Q: The target is an ArsR family transcriptional regulator from Gammaproteobacteria, and the binder is a nanobody.

Target: MVATTHSLTDETNSVNREAVIQLLKAMANEHRLSILCSLRDGEVAVSELSRTLPLSQSALSQHLAWLRGQKLVTTRRQAQCIYYRLCDDKVSRIIQLLNQLYCEPEHGDASA

Starting design: QVQLVESGGGLVQAGGSLRLSCAASGFTSIFAVTHWYRQAPGKEREWVAAIDLLTGSTHYADSVKGRFTISRDNAKNTVYLQMNSLKPEDTAVYYCNVIRLGVRPGEGSYWGQGTQVTVSS

Predicted complex (target, then binder):
């Protein structure tokens, strides 16, 4: 039997609801959203994130630590470099949708 | 085809102000960062300021902090650099560079042709 996402009696639906809320809360920060967007196509070195994003290195590190604690990103060490990547593709798929919804409307600006 | 066109440059006396514009056409994305760079004759290209087009977050080089303000108007697909208290040392060709976030290297980075700013003493 397949339960819908609004069924609160199914433990699987309750876990999925909590994961959705966690993901949305993590993305509801302007700096974290830009960091997550930077990671959507694969892993990125911390030095590259620092060079690209308009954030100090200390601010970037704090946001990355928070994202690690929420289990949305993971790290890989190679020599003295630290690389970040998304734990799965849910974030990248959401960002792709947001880009479609907000960046594509300028090509059809007569509607909005 | 993506184009970035800088405008607003010119000749100005020291202490004066100019407002540069970077207008994008043929492409729009809120998941991007716009950087301003400048290059004086005989010198290496120097980073000046950046703005995240989604968040409005900004960052400045120490040499311009407090004097320059970067801003955006996403509806017009345009980024501005307000330059106040200009010094002869600010004389350069100013370039905008738009970097799309989360795309492959060699893709999603676009440069304008530049606009000349000349500050006379």

How does the nanobody sit on it?

A: All structures and outcomes here are computer predictions, with nothing measured in a lab. Numbering runs sequentially along each chain, without an antibody scheme.

In CDR1, I30 touches target C103, and F31 lies against target L33, C37, L98 and N99. Binder V33, D52, S57 and H59 surround P54 in a target loop, and D52 also hydrogen-bonds to target S34. Binder H35 and I99 meet target T52. In CDR3, L101 rests on target S34, C37 and L53, while the backbone hydrogen-bonds to target R40.

Q: What happens with T34->D and T55->S in the binder?

A: T34 has no consistent target contact, and T55, in CDR2, touches target E30. The mutant ranks lower than the start, which remains the best design so far. It cannot be placed reliably on the target. Position 34 usually faces a nanobody's core, where a charge would be costly, but this pair cannot separate the two substitutions.

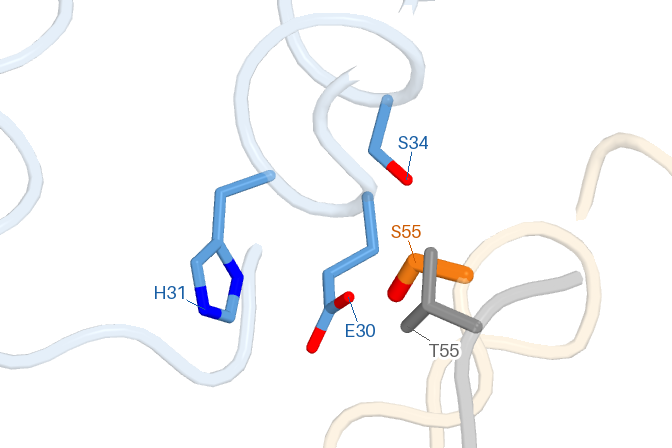
Binder T55->S near target E30, H31 and S34, with the old side chain gray, the new one orange and target residues blue. Dashes in these pictures mark polar contacts in a single prediction; the text follows the consensus of the predictions, so the two can differ.

Q: And R100->K?

A: R100, in CDR3, makes no lasting contact with the target. The ranking is essentially unchanged, so arginine stays. Lysine finds no steady partner either and keeps the positive charge, which probably explains the indifference.

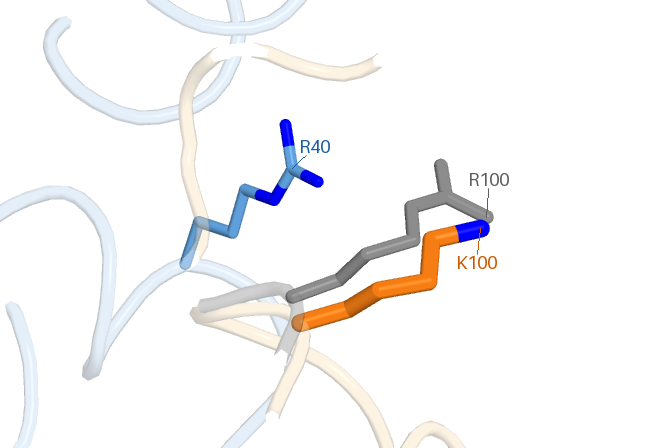
Binder R100->K, shown with target R40.

Q: What about F31->Q?

A: F31 lies against target L33, C37, L98 and N99. The result is a large predicted loss, with no dependable binding arrangement. That patch is mostly nonpolar, so a flexible, polar glutamine is probably a poor replacement for a flat hydrophobic ring.

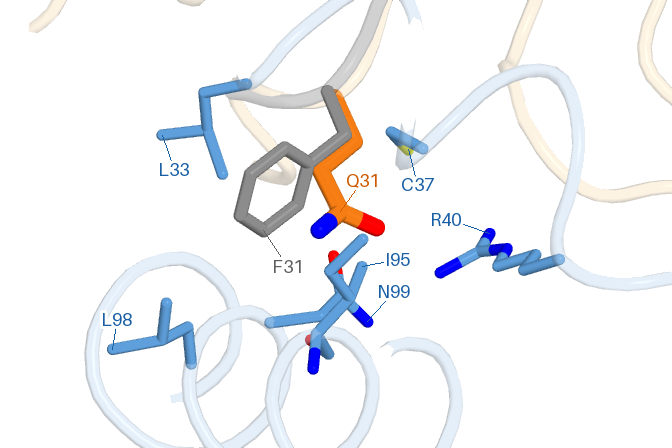
Binder F31->Q, laid onto the earlier design's pose, with target L33, C37, R40, I95, L98 and N99.

Q: How do I51->A and T55->L fare together?

A: I51 only grazes target P54, while T55 touches target E30. This mutant ranks far lower, and its position on the target is uncertain. Alanine might remove support beneath CDR2, or leucine might fit badly beside the glutamate.

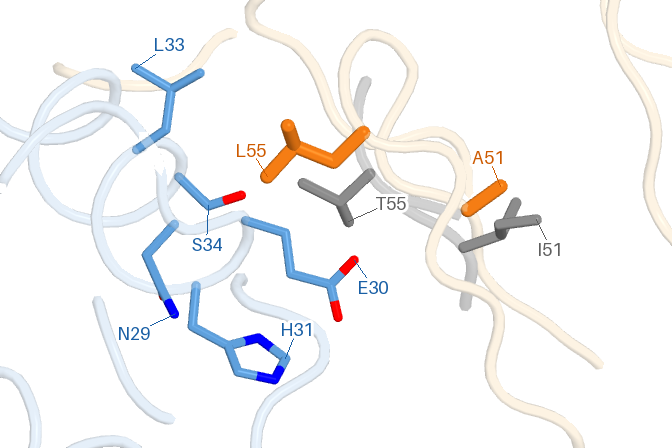
Binder T55->L and I51->A, with target N29, E30, H31, L33 and S34.

Q: And T55->L alone?

A: The same threonine beside target E30 changes, with binder I51 intact. This is expected to reduce affinity sharply, and again no clear placement emerges. Leucine is therefore enough for a large loss, leaving the effect of I51->A unknown. A bigger, wholly nonpolar side chain may crowd this polar part of the target.

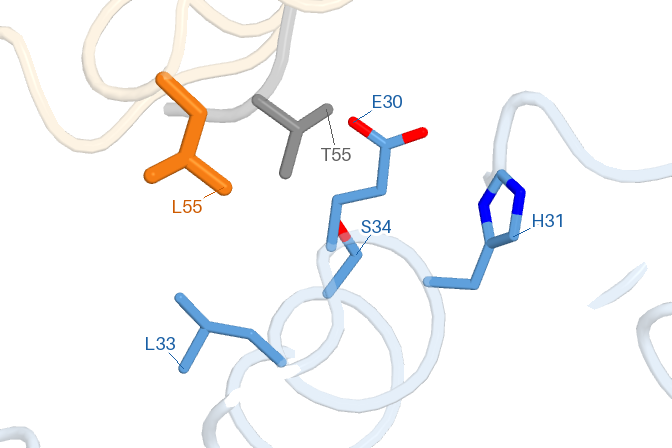
Binder T55->L beside target E30, H31, L33 and S34.

Q: What do G26->R and L54->F do?

A: G26, in CDR1, has no regular target partner, and L54, in CDR2, touches target L33. The mutant ranks higher and becomes the best design so far, carrying both substitutions forward. R26 has no steady contact either, while F54 still meets target L33. An aromatic ring may cover that leucine more fully, but neither substitution is tested alone, so the credit stays with the pair.

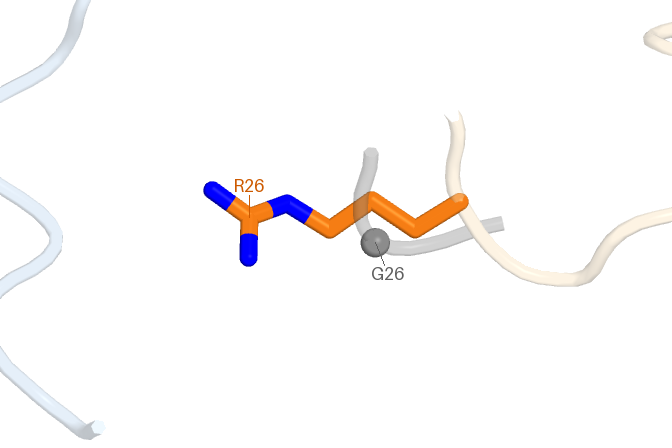
Binder G26->R, with no target residue near enough to be drawn.

Q: What about H59->I?

A: H59, in CDR2, rests against target P54. The substitution is expected to enhance affinity and joins the best design so far. I59 keeps the proline contact, and its hydrocarbon side chain plausibly suits that nonpolar ring better than histidine does. Elsewhere, binder F54 now reaches target E30, and binder S57 regains a hydrogen bond to the backbone of target P54, although binder F31 loses touch with target L33.

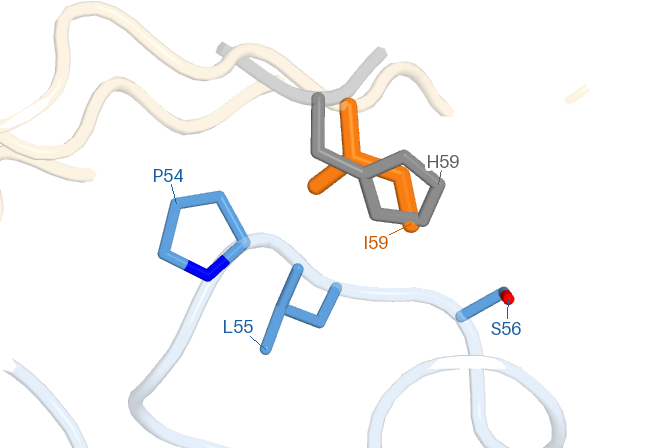
Binder H59->I beside target P54, L55 and S56.

Q: How about T55->R with V103->K?

A: T55 now touches target E30 and H31, and V103, in CDR3, brushes target R40 and D41. The pair brings a large predicted loss and is dropped. No reliable complex emerges, even though each new positive charge has an acidic target residue nearby. Arginine may be too bulky at 55, as leucine seems to be, or target R40 may repel the lysine.

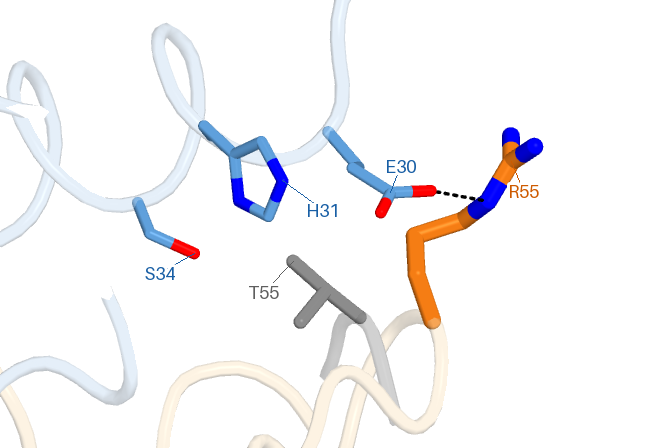
Binder T55->R near target E30, H31 and S34.

Q: What does T28->H do?

A: T28, in CDR1, makes only glancing contact with target C103. The mutant ranks about level, so it is not kept. H28 touches target P105, and binder F31 recovers its contact with target L33. These additions bring no evident benefit, and the contacts alone do not explain why.

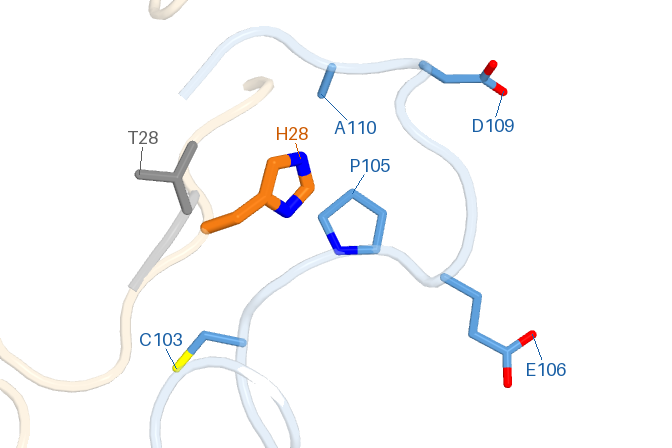
Binder T28->H with target C103, P105, E106, D109 and A110.

Q: And F54->K with I59->V?

A: Binder F54 lies against target E30 and L33, and I59 against target P54. Together the substitutions are expected to reduce affinity greatly, and the mutant has no trustworthy placement. Lysine could in principle pair with the glutamate, but it gives up the ring, while valine offers the proline less surface. Lost nonpolar packing at either site could be responsible.

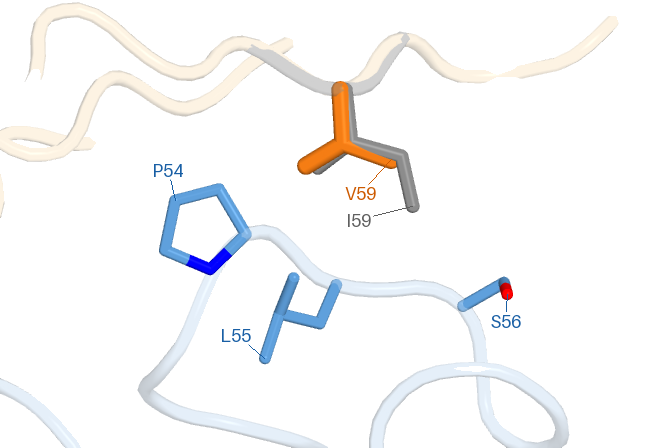
Binder I59->V, laid onto the earlier design's pose, with target P54, L55 and S56.

Q: What happens with F31->L?

A: In the best design so far, F31 touches target C37, I95 and N99. The mutant ranks far lower, and how it would sit is unclear. Leucine is hydrophobic too, so this site seems to need the size or flat shape of phenylalanine as well.

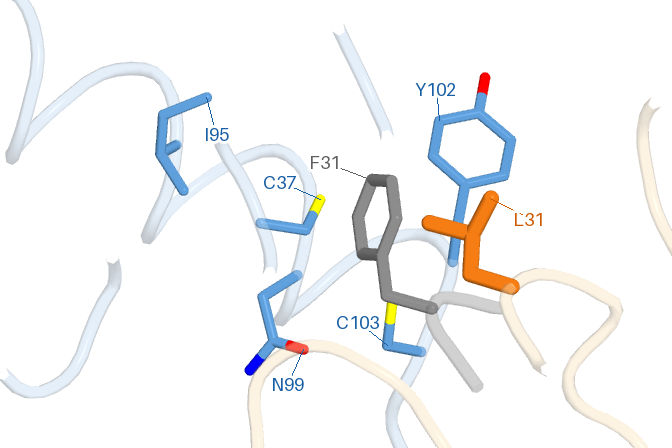
Binder F31->L among target C37, I95, N99, Y102 and C103.

Q: And I30->T?

A: I30 rests on target C103. The predicted loss is large, with no convincing arrangement of the complex. Threonine branches like isoleucine but is smaller and carries a hydroxyl, so it probably covers this end of the target helix less well.

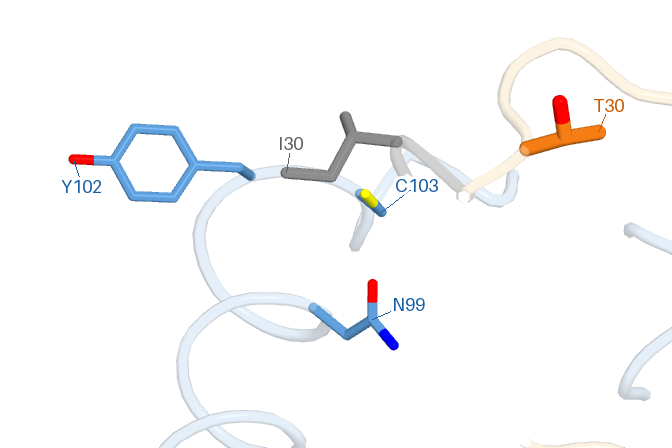
Binder I30->T, laid onto the earlier design's pose, with target N99, Y102 and C103.

Q: What about T55->S alone?

A: T55 touches target E30 and H31. This is a large predicted gain, and the mutant becomes the best design so far. S55 keeps only the E30 contact. Meanwhile, the backbone of binder I30 gains a hydrogen bond to target N99, and binder F31 meets target L33 again. Shedding a methyl group while keeping the hydroxyl may let the nanobody settle more closely, which fits the losses with bulkier residues here. The earlier loss with serine may reflect its partner T34->D, though the rest of the binder has also changed since then.

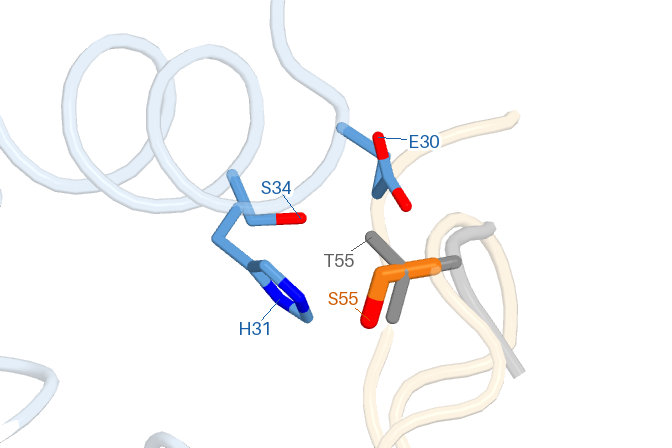
Binder T55->S beside target E30, H31 and S34.

Q: How does R104->H fare?

A: R104, in CDR3, just brushes target D41. Predicted affinity is about the same, and arginine stays. H104 hydrogen-bonds to that aspartate, but such a bond may do little more than replace bonds to water and the arginine's charge attraction.

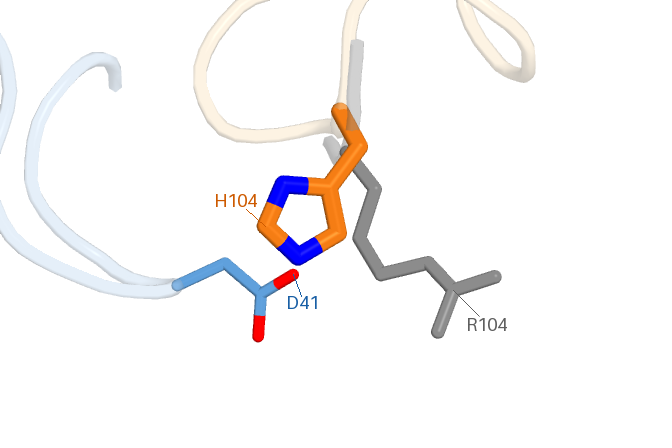
Binder R104->H next to target D41.

Q: What about F31->W with D52->I?

A: F31 touches target L33, C37, I95 and N99, while D52 hydrogen-bonds to target S34 and touches target P54. The mutant ranks far lower and is set aside.

W31 trades target I95 for C103 and hydrogen-bonds to N99. I52 keeps the proline contact but loses the bond to S34. Binder S29 and I30 lose their hydrogen bonds to target N99, and I30 leaves target Y102. New contacts from binder A50 to target P54 and binder S57 to target E30 evidently do not compensate. The larger ring may displace CDR1, or the aspartate's bond may matter, and the pair cannot distinguish these.

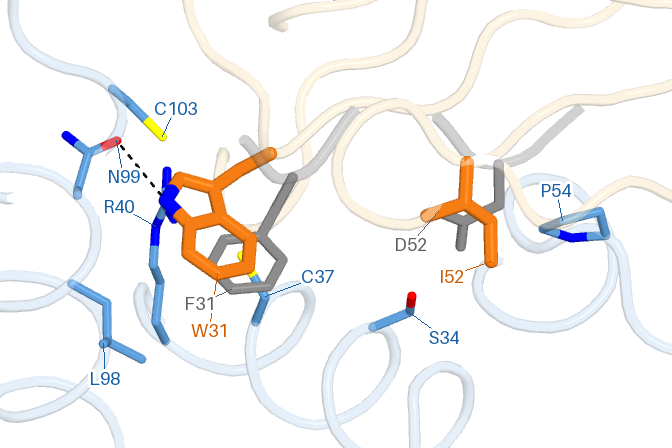
Binder F31->W and D52->I with target S34, C37, R40, P54, L98, N99 and C103.

Q: And F31->M?

A: F31 again starts against target L33, C37, I95 and N99. Methionine is expected to reduce affinity substantially, so phenylalanine stays. M31 touches only target C37 and C103, and binder I30 loses target Y102. A flexible chain apparently cannot span these target helices as the ring does.

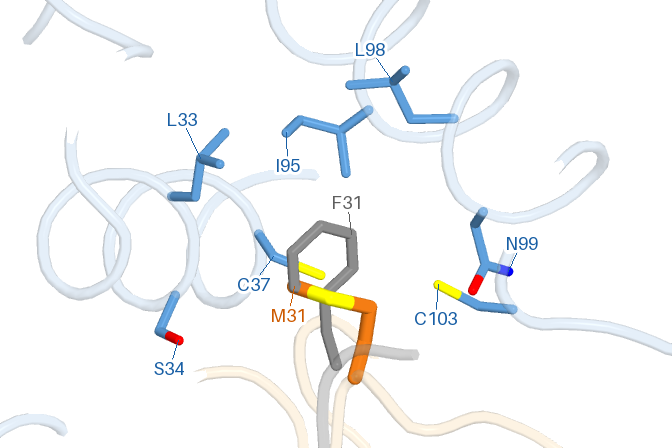
Binder F31->M with target L33, S34, C37, I95, L98, N99 and C103.

Q: Which design is best overall?

A: The one carrying G26->R, L54->F, T55->S and H59->I. It ranks far higher than the start, and its interface is predicted with confidence.

Final design: QVQLVESGGGLVQAGGSLRLSCAASRFTSIFAVTHWYRQAPGKEREWVAAIDLFSGSTIYADSVKGRFTISRDNAKNTVYLQMNSLKPEDTAVYYCNVIRLGVRPGEGSYWGQGTQVTVSS

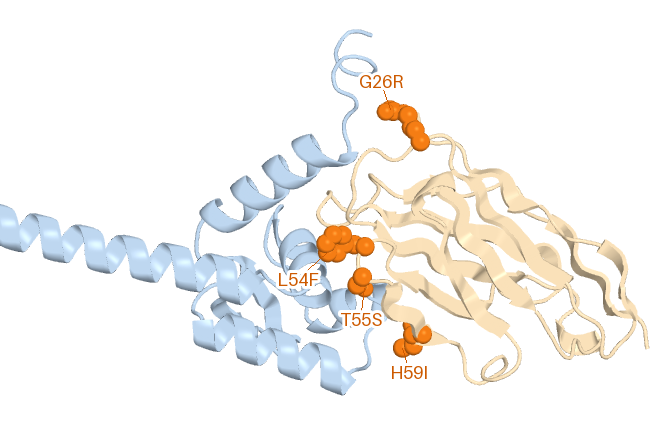
The whole final complex, with the target pale blue, the binder pale orange and side chains that differ from the start as orange spheres.

Q: What does this target want from a binder?

A: The predictions favor closely fitted hydrophobic residues in CDR1: phenylalanine at 31 against target L33, C37, I95 and N99, and isoleucine at 30 against target Y102 and C103. In CDR2 they favor a small serine at 55 beside target E30 and isoleucine at 59 on target P54. Phenylalanine at 54 probably helps, though its gain comes paired with G26->R.

The modelled interface also includes hydrogen bonds from binder S29 and I30 to target N99, binder H35 to target T52, binder D52 to target S34, binder S57 to target P54 and binder L101 to target R40, whose separate contributions are untested.

The predictions argue against bulk at 55, threonine at 30 and replacing the ring at 31, even with hydrophobic leucine or methionine. Extra contacts from histidine at 28 or 104 bring no clear predicted gain.